Client: The target is a CGGC domain-containing protein from Bacillota, possibly just one domain of it, with this sequence: MKKIAVLRCLRVSASCTGSGCLRAMNEKTGAFERYGDETLQAVAFFTCNGCKENKLPNQEGINKKIERIKKINPDALHLSNCTMPKDEGGSRVICPVIKKLEDEFTAAGITVVRGTH

My starting design is an 87-residue minibinder: GKLIIDKLFKYGGRVIMRILIYELSDDVTVKQLNEFKDRLYELADEEPSIPFIDSHAYKGKLHIEYSSSDDEDVKQAIEDIVEDIFN

Predicted starting complex, target first:
Amino acid sequence: MKKIAVLRCLRVSASCTGSGCLRAMNEKTGAFERYGDETLQAVAFFTCNGCKENKLPNQEGINKKIERIKKINPDALHLSNCTMPKDEGGSRVICPVIKKLEDEFTAAGITVVRGTH
Amino acid sequence: GKLIIDKLFKYGGRVIMRILIYELSDDVTVKQLNEFKDRLYELADEEPSIPFIDSHAYKGKLHIEYSSSDDEDVKQAIEDIVEDIFN
């Protein structure tokens, strides 16, 4: 059994329910195809709260959720597609705040996978 | 604050995630938000049916996201914390 966490972008949290990512995990489609026949368990689904659009910036709160995810110690953490918005040229570019989270989780030994469905 | 949204995600008849969204007053502080987050983590540590719970504030609303059953006792515990911290 593999323990899977999913991180999504704050900008979609008002309208996105996460159902696409959870469905892809359950059906092993998209980036979740990498797990083959293994059983997957969703152990965390969480939102970045370090976006510049957030009028209450809260680095302490971001640090708390990083430590919480480390305690859970998932086998992999997937970055939702929304964390890599398309730039003006149409290329997907990872949000700088999300990139810092990716680096932090990688440094803690957590496998980070870019992509969901 | 007032509960605005309560969404359950079910797959195969099982709840796999729940999202609660509450209104926040204009005078909410980062200290309150972090105290709330600590209280949610304490709840998850004592409740084996909640492997993960987290919160964030966005555009005047408190979002609470957790992986759990549709256990109404858990939802009530979260609401009690909302009332204690933000009321």
């Amino acid at each position: 059994m593999k323990k899977i966490a999913v991180l999504r972008c704050l900008r979609v949290s008002a309208s996105c329910t996460g159902s696409g990512c959870l469905r892809a995990m359950n059906e092993k489609t998209g980036a979740f195809e990498r797990y083959g026949d293994e059983t997957l368990q969703a152990v965390a689904f969480f939102t970045c709260n370090g976006c510049k659009e957030n009028k209450l910036p809260n680095q302490e709160g971001i640090n708390k959720k990083i430590e919480r995810i480390k305690k859970i110690n998932p086998d992999a953490l997937h970055l939702s597609n929304c964390t890599m918005p398309k730039d003006e040229g149409g290329s997907r570019v990872i949000c700088p705040v999300i990139k810092k989270l990716e680096d932090e989780f990688t440094a803690a030994g957590i496998t980070v996978v870019r992509g969901t469905h | 604050g007032k509960l605005i949204i309560d969404k359950l995600f079910k797959y195969g008849g099982r709840v796999i995630m729940r999202i609660l969204i509450y209104e926040l007053s204009d005078d909410v502080t980062v200290k309150q938000l972090n105290e709330f987050k600590d209280r949610l983590y304490e709840l998850a540590d004592e409740e084996p049916s909640i492997p993960f719970i987290d919160s964030h504030a966005y555009k005047g609303k408190l979002h609470i996201e957790y992986s759990s059953s549709d256990d109404e006792d858990v939802k009530q515990a979260i609401e009690d914390i909302v009332e204690d911290i933000f009321n």

What does the site look like?

Consultant: The target offers a hydrophobic patch around Leu22 and Phe45, a stretch from Arg8 to Thr17, and a positively charged helix bearing Lys64, Lys65, Arg68 and Lys71. The binder's strands cover the first two, and its first helix faces the charged one. All structures here are computed, as is every verdict on whether a change helps, harms or maintains binding.

Client: What happens if I change the binder's Ile5 to Arg and Glu65 to Asp?

Consultant: The pair is predicted to boost binding and becomes the baseline. Position 5, in the first strand, makes no lasting contact either way. In the fourth strand, the shorter Asp65 keeps the salt bridge to target Arg8 but gives up a hydrogen bond to target Thr47. Binder Phe9, Lys37 and Phe52 gain contacts, but neither change can be credited alone.

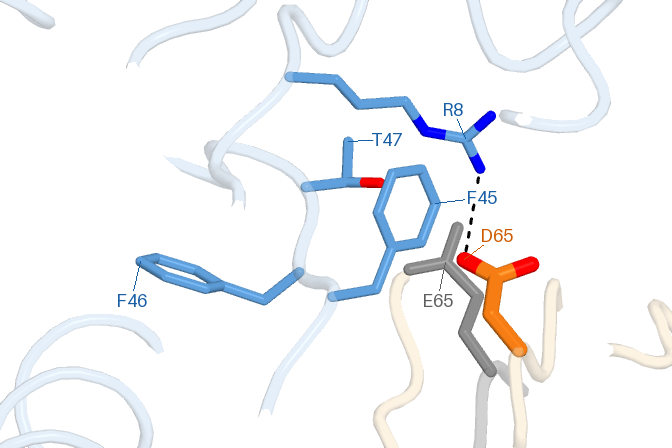
Glu65 to Asp near target Arg8 and Thr47, with the old side chain gray, the new one orange and target residues blue. Throughout, dashed lines are the polar contacts of just the one model drawn; some don't hold up in repeat predictions, and the text doesn't count them.

Client: And His63 to Tyr, on that same strand?

Consultant: That is a predicted gain, and we keep it. Histidine only grazes target Ser13 and Ala14, whereas the larger tyrosine rests against Ala14. The closer fit may contribute, though binder Phe9 and Asp54 lose some contact.

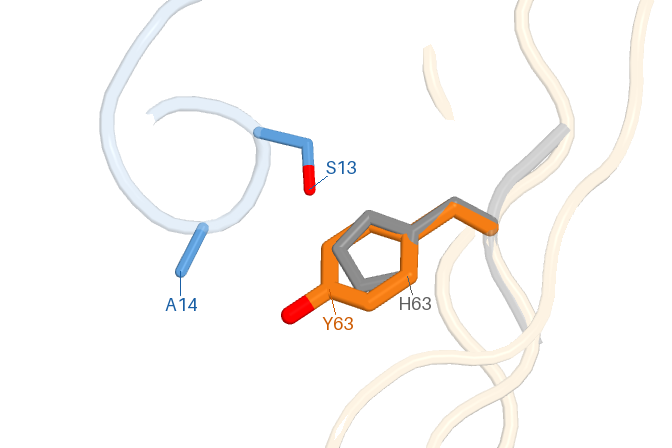
His63 to Tyr beside target Ser13 and Ala14.

Client: What about Met17 to Arg with Phe52 to Asn?

Consultant: This variant is far less likely to bind, by the model, which cannot place it reliably on the target. In the baseline, Met17 on the second strand covers target Leu22 and Phe45, and Phe52 on the third lies along target Ala42 to Phe45. Charged and polar groups probably suit that greasy surface poorly, though their shares of the blame are unknown.

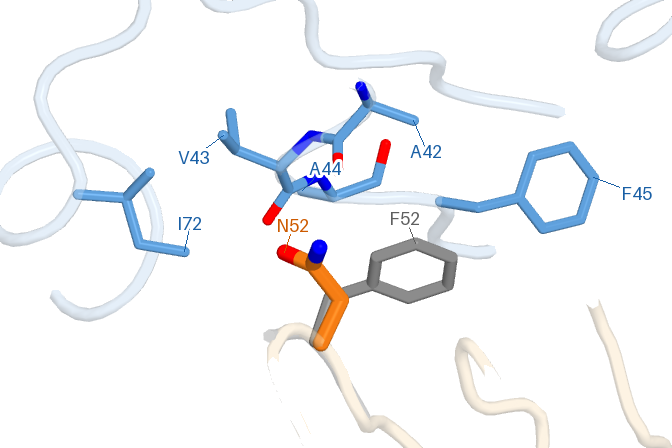
Phe52 to Asn, laid onto the earlier design's pose, near target Ala42, Val43, Ala44 and Phe45.

Client: Suppose I change Ser55 to Thr and Tyr63 to Ala?

Consultant: They are predicted to be tolerated, with no real shift, so the baseline stays. Position 55, in the third strand, hydrogen-bonds to target Lys65 through its backbone, which threonine also does. Ala63 loses touch with target Ala14, suggesting that contact is dispensable, at least alongside Thr55.

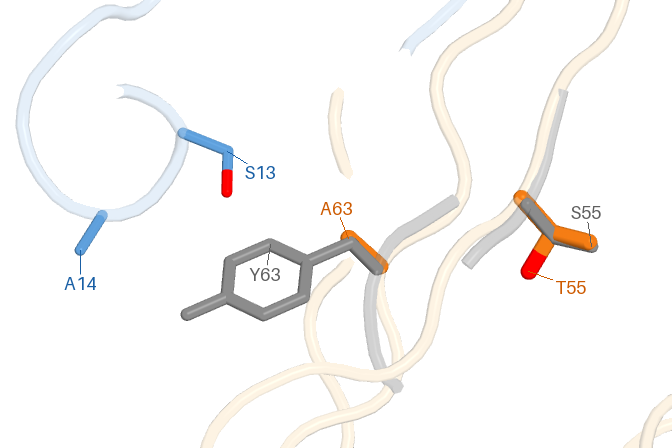
Ser55 to Thr and Tyr63 to Ala, with target Ser13 and Ala14.

Client: How about Met17 to His and Tyr58 to Met?

Consultant: The result is a large predicted loss. His17 still meets target Leu22 and Phe45 and adds a hydrogen bond to target Thr17's backbone. Met58, on the third strand, keeps target Leu10 and reaches Ala14, but loses Arg11 and the hydrogen bond to Glu53. Polarity at position 17 may again be costly, although this pair cannot establish that.

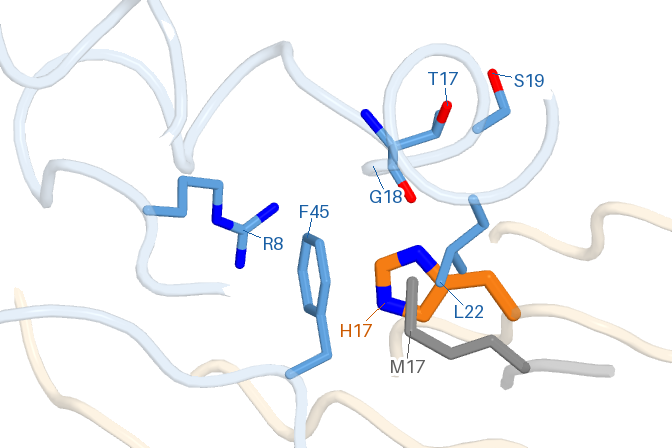
Met17 to His near target Thr17, Leu22 and Phe45.

Client: What do Arg18 to His and Lys37 to Met do?

Consultant: Together they are predicted to be advantageous, and both join the baseline. Neither residue at position 18, on the second strand, engages the target. Lys37, on the first helix, puts its positive charge close to target Lys65. Methionine still lies against target Lys64 and Lys65 without that repulsion, a plausible but unisolated cause. Binder His56 also gains a hydrogen bond to target Thr47.

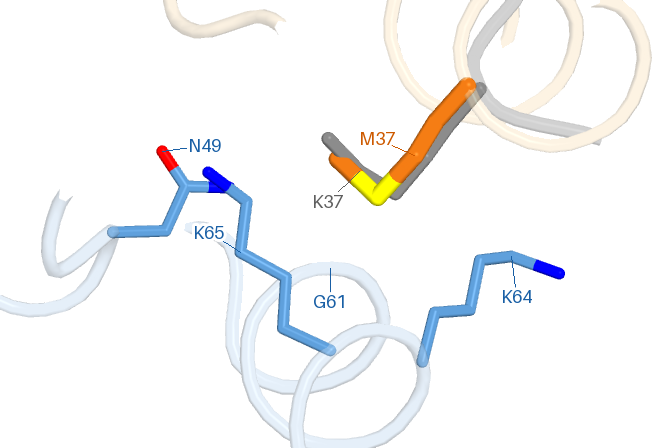
Lys37 to Met near target Gly61, Lys64 and Lys65.

Client: And Tyr11 to Trp, in the first strand?

Consultant: It ranks about the same and is not adopted. Both rings lie against target Arg23, Asn26 and Glu27, so the extra bulk apparently finds nothing new.

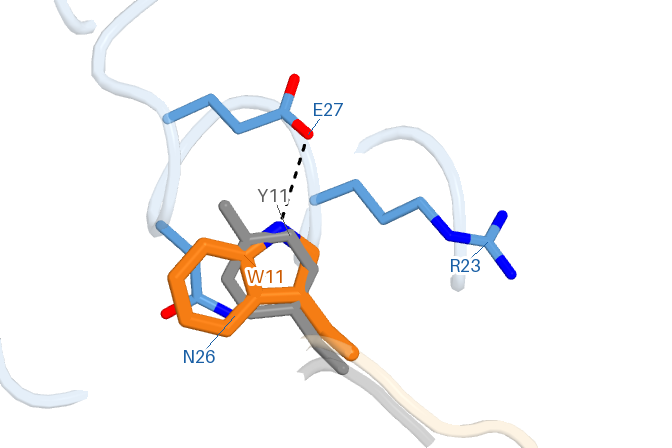
Tyr11 to Trp beside target Arg23, Asn26 and Glu27.

Client: What if Ile19 and Tyr63 both go to Ser?

Consultant: That is predicted to diminish binding. Ile19, on the second strand, leans on target Thr17, and Tyr63 on target Ala14; the small serines hold neither. Since alanine at 63 is tolerated in another pairing, I suspect the loss of Ile19 more, without proof.

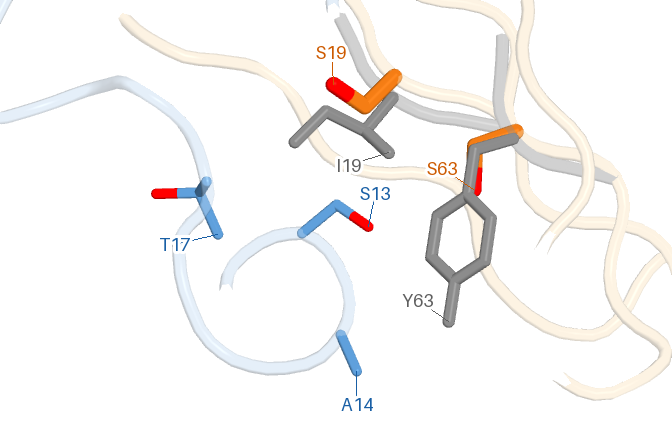
Ile19 to Ser and Tyr63 to Ser near target Ser13, Ala14 and Thr17.

Client: Pro51 to Arg with Phe52 to Ala?

Consultant: This combination ranks worse. Position 51, in a loop, only skims the target with either residue. Ala52 merely brushes target Ala42, Ala44 and Phe45, which phenylalanine covers well. Lost hydrophobic burial is a likely explanation, though replacing the rigid proline could matter too.

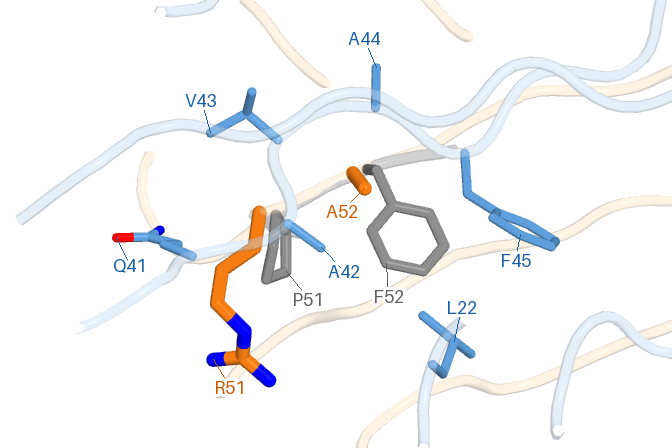
Pro51 to Arg and Phe52 to Ala near target Ala42, Val43, Ala44 and Phe45.

Client: How do Tyr11 to Arg and Ile19 to His fare?

Consultant: They give a predicted loss. The new arginine hardly reaches target Asn26 and abandons the tyrosine's contacts with Arg23 and Glu27. His19 stays against target Thr17 and even hydrogen-bonds to its backbone. The missing ring at 11 may be responsible, or position 19 may prefer a nonpolar side chain.

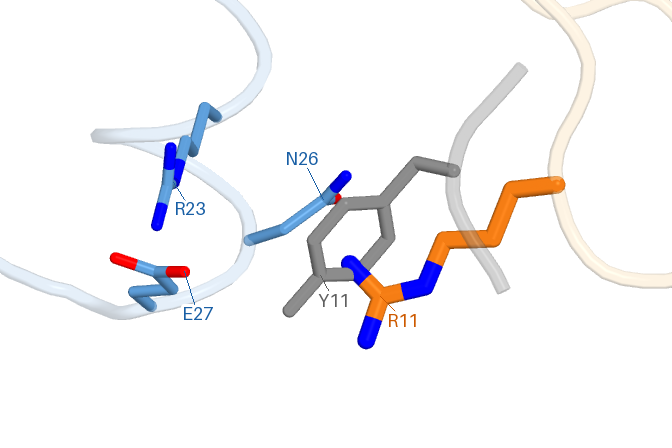
Tyr11 to Arg near target Arg23, Asn26 and Glu27.

Client: And Met37 to Asp with His56 to Tyr?

Consultant: By the model, that variant is less likely to bind. Although its charge complements target Lys64 and Lys65, Asp37 engages neither, perhaps because it is too short. On the third strand, Tyr56 still touches target Leu10, Ser13 and Thr47, but trades histidine's hydrogen bonds to Ser13 and Thr47 for one to Arg8. Either change could be costly.

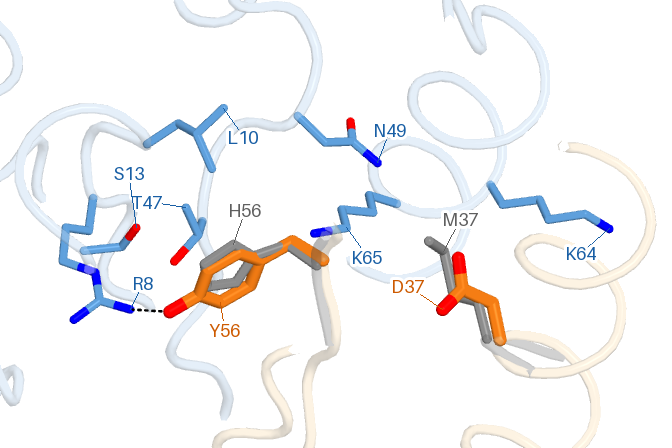
Met37 to Asp and His56 to Tyr, with target Arg8, Ser13, Thr47, Lys64 and Lys65.

Client: What about Ser55 to Phe by itself?

Consultant: It is predicted to be damaging. The backbone hydrogen bond to target Lys65 survives, and the ring finds no target partner. Binder Asp38 loses some contact with target Lys64 while Met37 gains target Gly61, so the contacts offer no clear explanation.

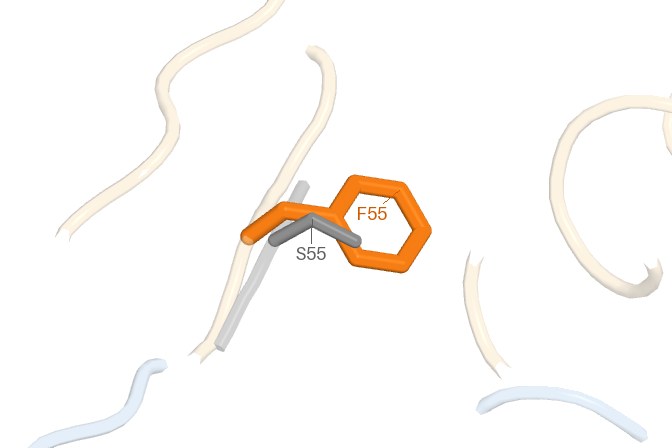
Ser55 to Phe, with no target residue close enough to be drawn.

Client: Suppose I try Ile16 to Leu and Ala57 to Val?

Consultant: The pair ranks better and enters the baseline. Leu16, on the second strand, touches target Leu22 as isoleucine does, and Val57, on the third, remains at the fringe near target Leu10 and Asn54. Elsewhere, binder Lys7 gains a hydrogen bond to target Ala14's backbone, and binder Phe9 moves from target Thr17 to Leu22 and Arg23. The benefit may come from that subtle repacking.

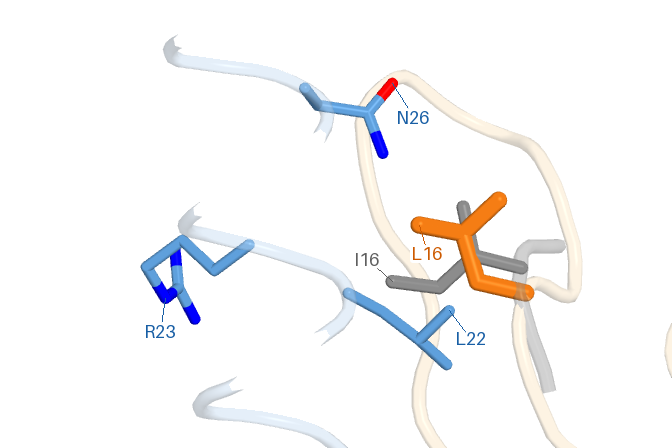
Ile16 to Leu near target Leu22, Arg23 and Asn26.

Client: What does Asp54 to Ile do?

Consultant: Alone, it is predicted to diminish binding sharply. Asp54, on the third strand, touches target Phe46, hydrogen-bonds to the backbone of Thr47 and forms a salt bridge with Lys65. Isoleucine lies against Phe46 and Lys65 but can make neither polar interaction, probably leaving those target groups covered without a partner.

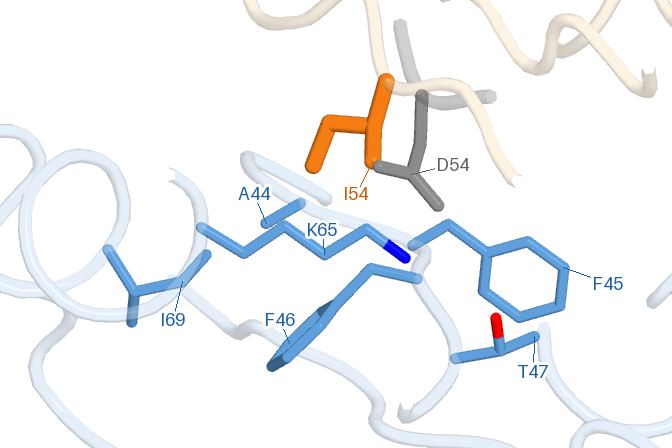
Asp54 to Ile near target Phe46, Thr47 and Lys65.

Client: And Val57 to Trp with Tyr63 to Arg?

Consultant: The outcome is a predicted loss. Trp57 spreads over target Asn54, Lys55 and Leu56, and Arg63 trades the Ala14 contact for hydrogen bonds to the target backbone at Ser13, Cys16 and Thr17. However, Arg63 sits near the like-charged target Arg8, and binder Lys7 loses its hydrogen bond to Ala14. Those costs may outweigh the added contacts.

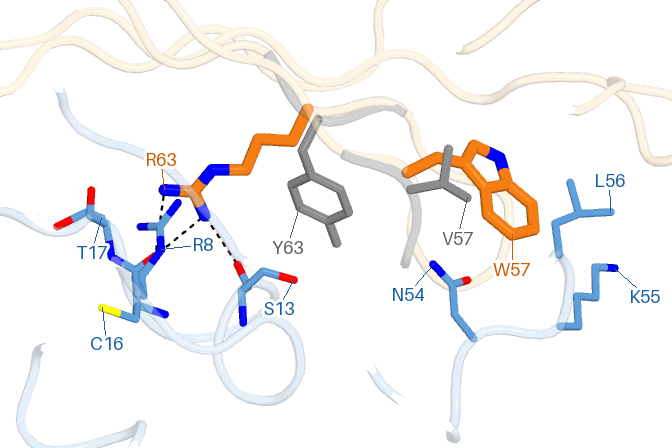
Val57 to Trp and Tyr63 to Arg, with target Arg8, Ser13, Cys16, Thr17, Asn54, Lys55 and Leu56.

Client: How about Tyr58 to Leu?

Consultant: Binding is predicted to hold level, and the baseline keeps tyrosine. Leucine retains target Leu10 and Ala14 while losing Arg11 and the hydrogen bond to Glu53. That bond seems optional, which points more toward His17 as the problem in the variant carrying Met58.

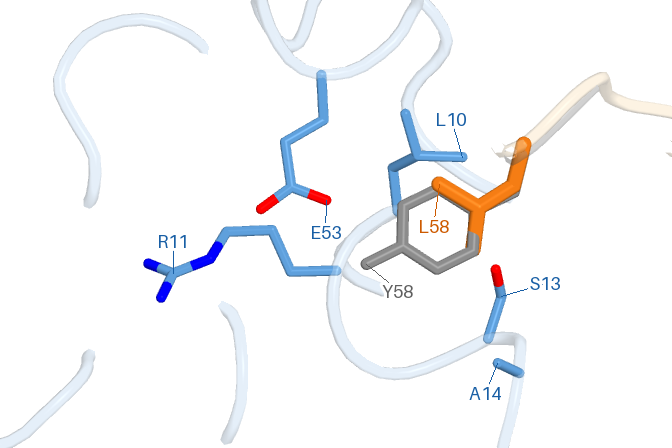
Tyr58 to Leu near target Leu10, Arg11, Ala14 and Glu53.

Client: And Asp45 to Glu with Pro51 to Glu?

Consultant: They are predicted to be neutral and are not kept. On the first helix, either acid at 45 forms salt bridges with target Arg68 and Lys71. Glu51, like proline, only brushes target Ala42 and Val43. Proline therefore seems inessential, making Phe52 the likelier cause of the loss with Arg51 and Ala52.

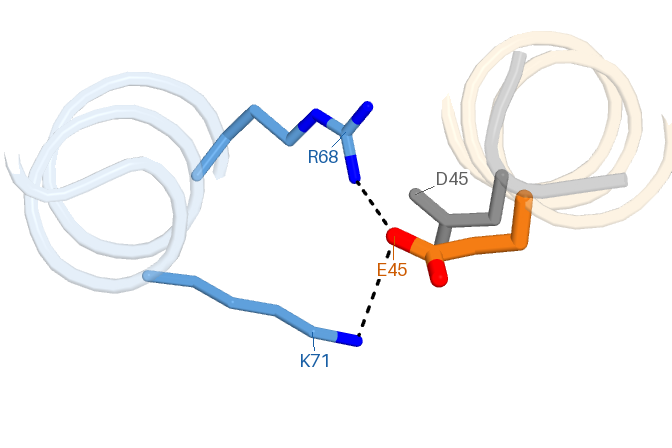
Asp45 to Glu beside target Arg68 and Lys71.

Client: Which design is best overall?

Consultant: The one carrying Arg5, Leu16, His18, Met37, Val57, Tyr63 and Asp65. It ranks far better than the start, with a confidently predicted interface, though whether it really binds is unknown. Its sequence is: GKLIRDKLFKYGGRVLMHILIYELSDDVTVKQLNEFMDRLYELADEEPSIPFIDSHVYKGKLYIDYSSSDDEDVKQAIEDIVEDIFN

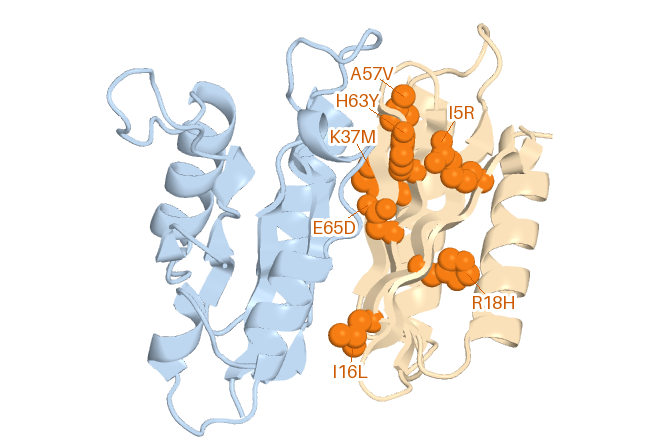
The final complex, with the target pale blue, the binder pale orange and side chains that differ from the start as orange spheres.

Client: So what does this target want from a binder?

Consultant: The predictions favor hydrophobic cover for target Leu22 and Phe45, from binder Met17 and Phe52, supported by Phe9 and Leu16. They also favor acids facing the target's positive charges. Asp54 against target Lys65 has the clearest evidence, while Asp or Glu at 45 meets target Arg68 and Lys71, and Asp65 meets target Arg8.

Around those, they favor an aromatic ring at binder position 11, isoleucine at 19, uncharged methionine at 37, histidine at 56, and tyrosine or leucine at 58. Tyrosine beats histidine at 63, though alanine can be tolerated. Much of this rests on paired changes and is tentative.

The modelled results argue against polar residues at 17, polar or tiny ones at 52, losing the acid at 54, a bulky ring at 55, and probably positive charges beside target Arg8 or Lys65. Extra hydrogen bonds alone do not guarantee a predicted gain.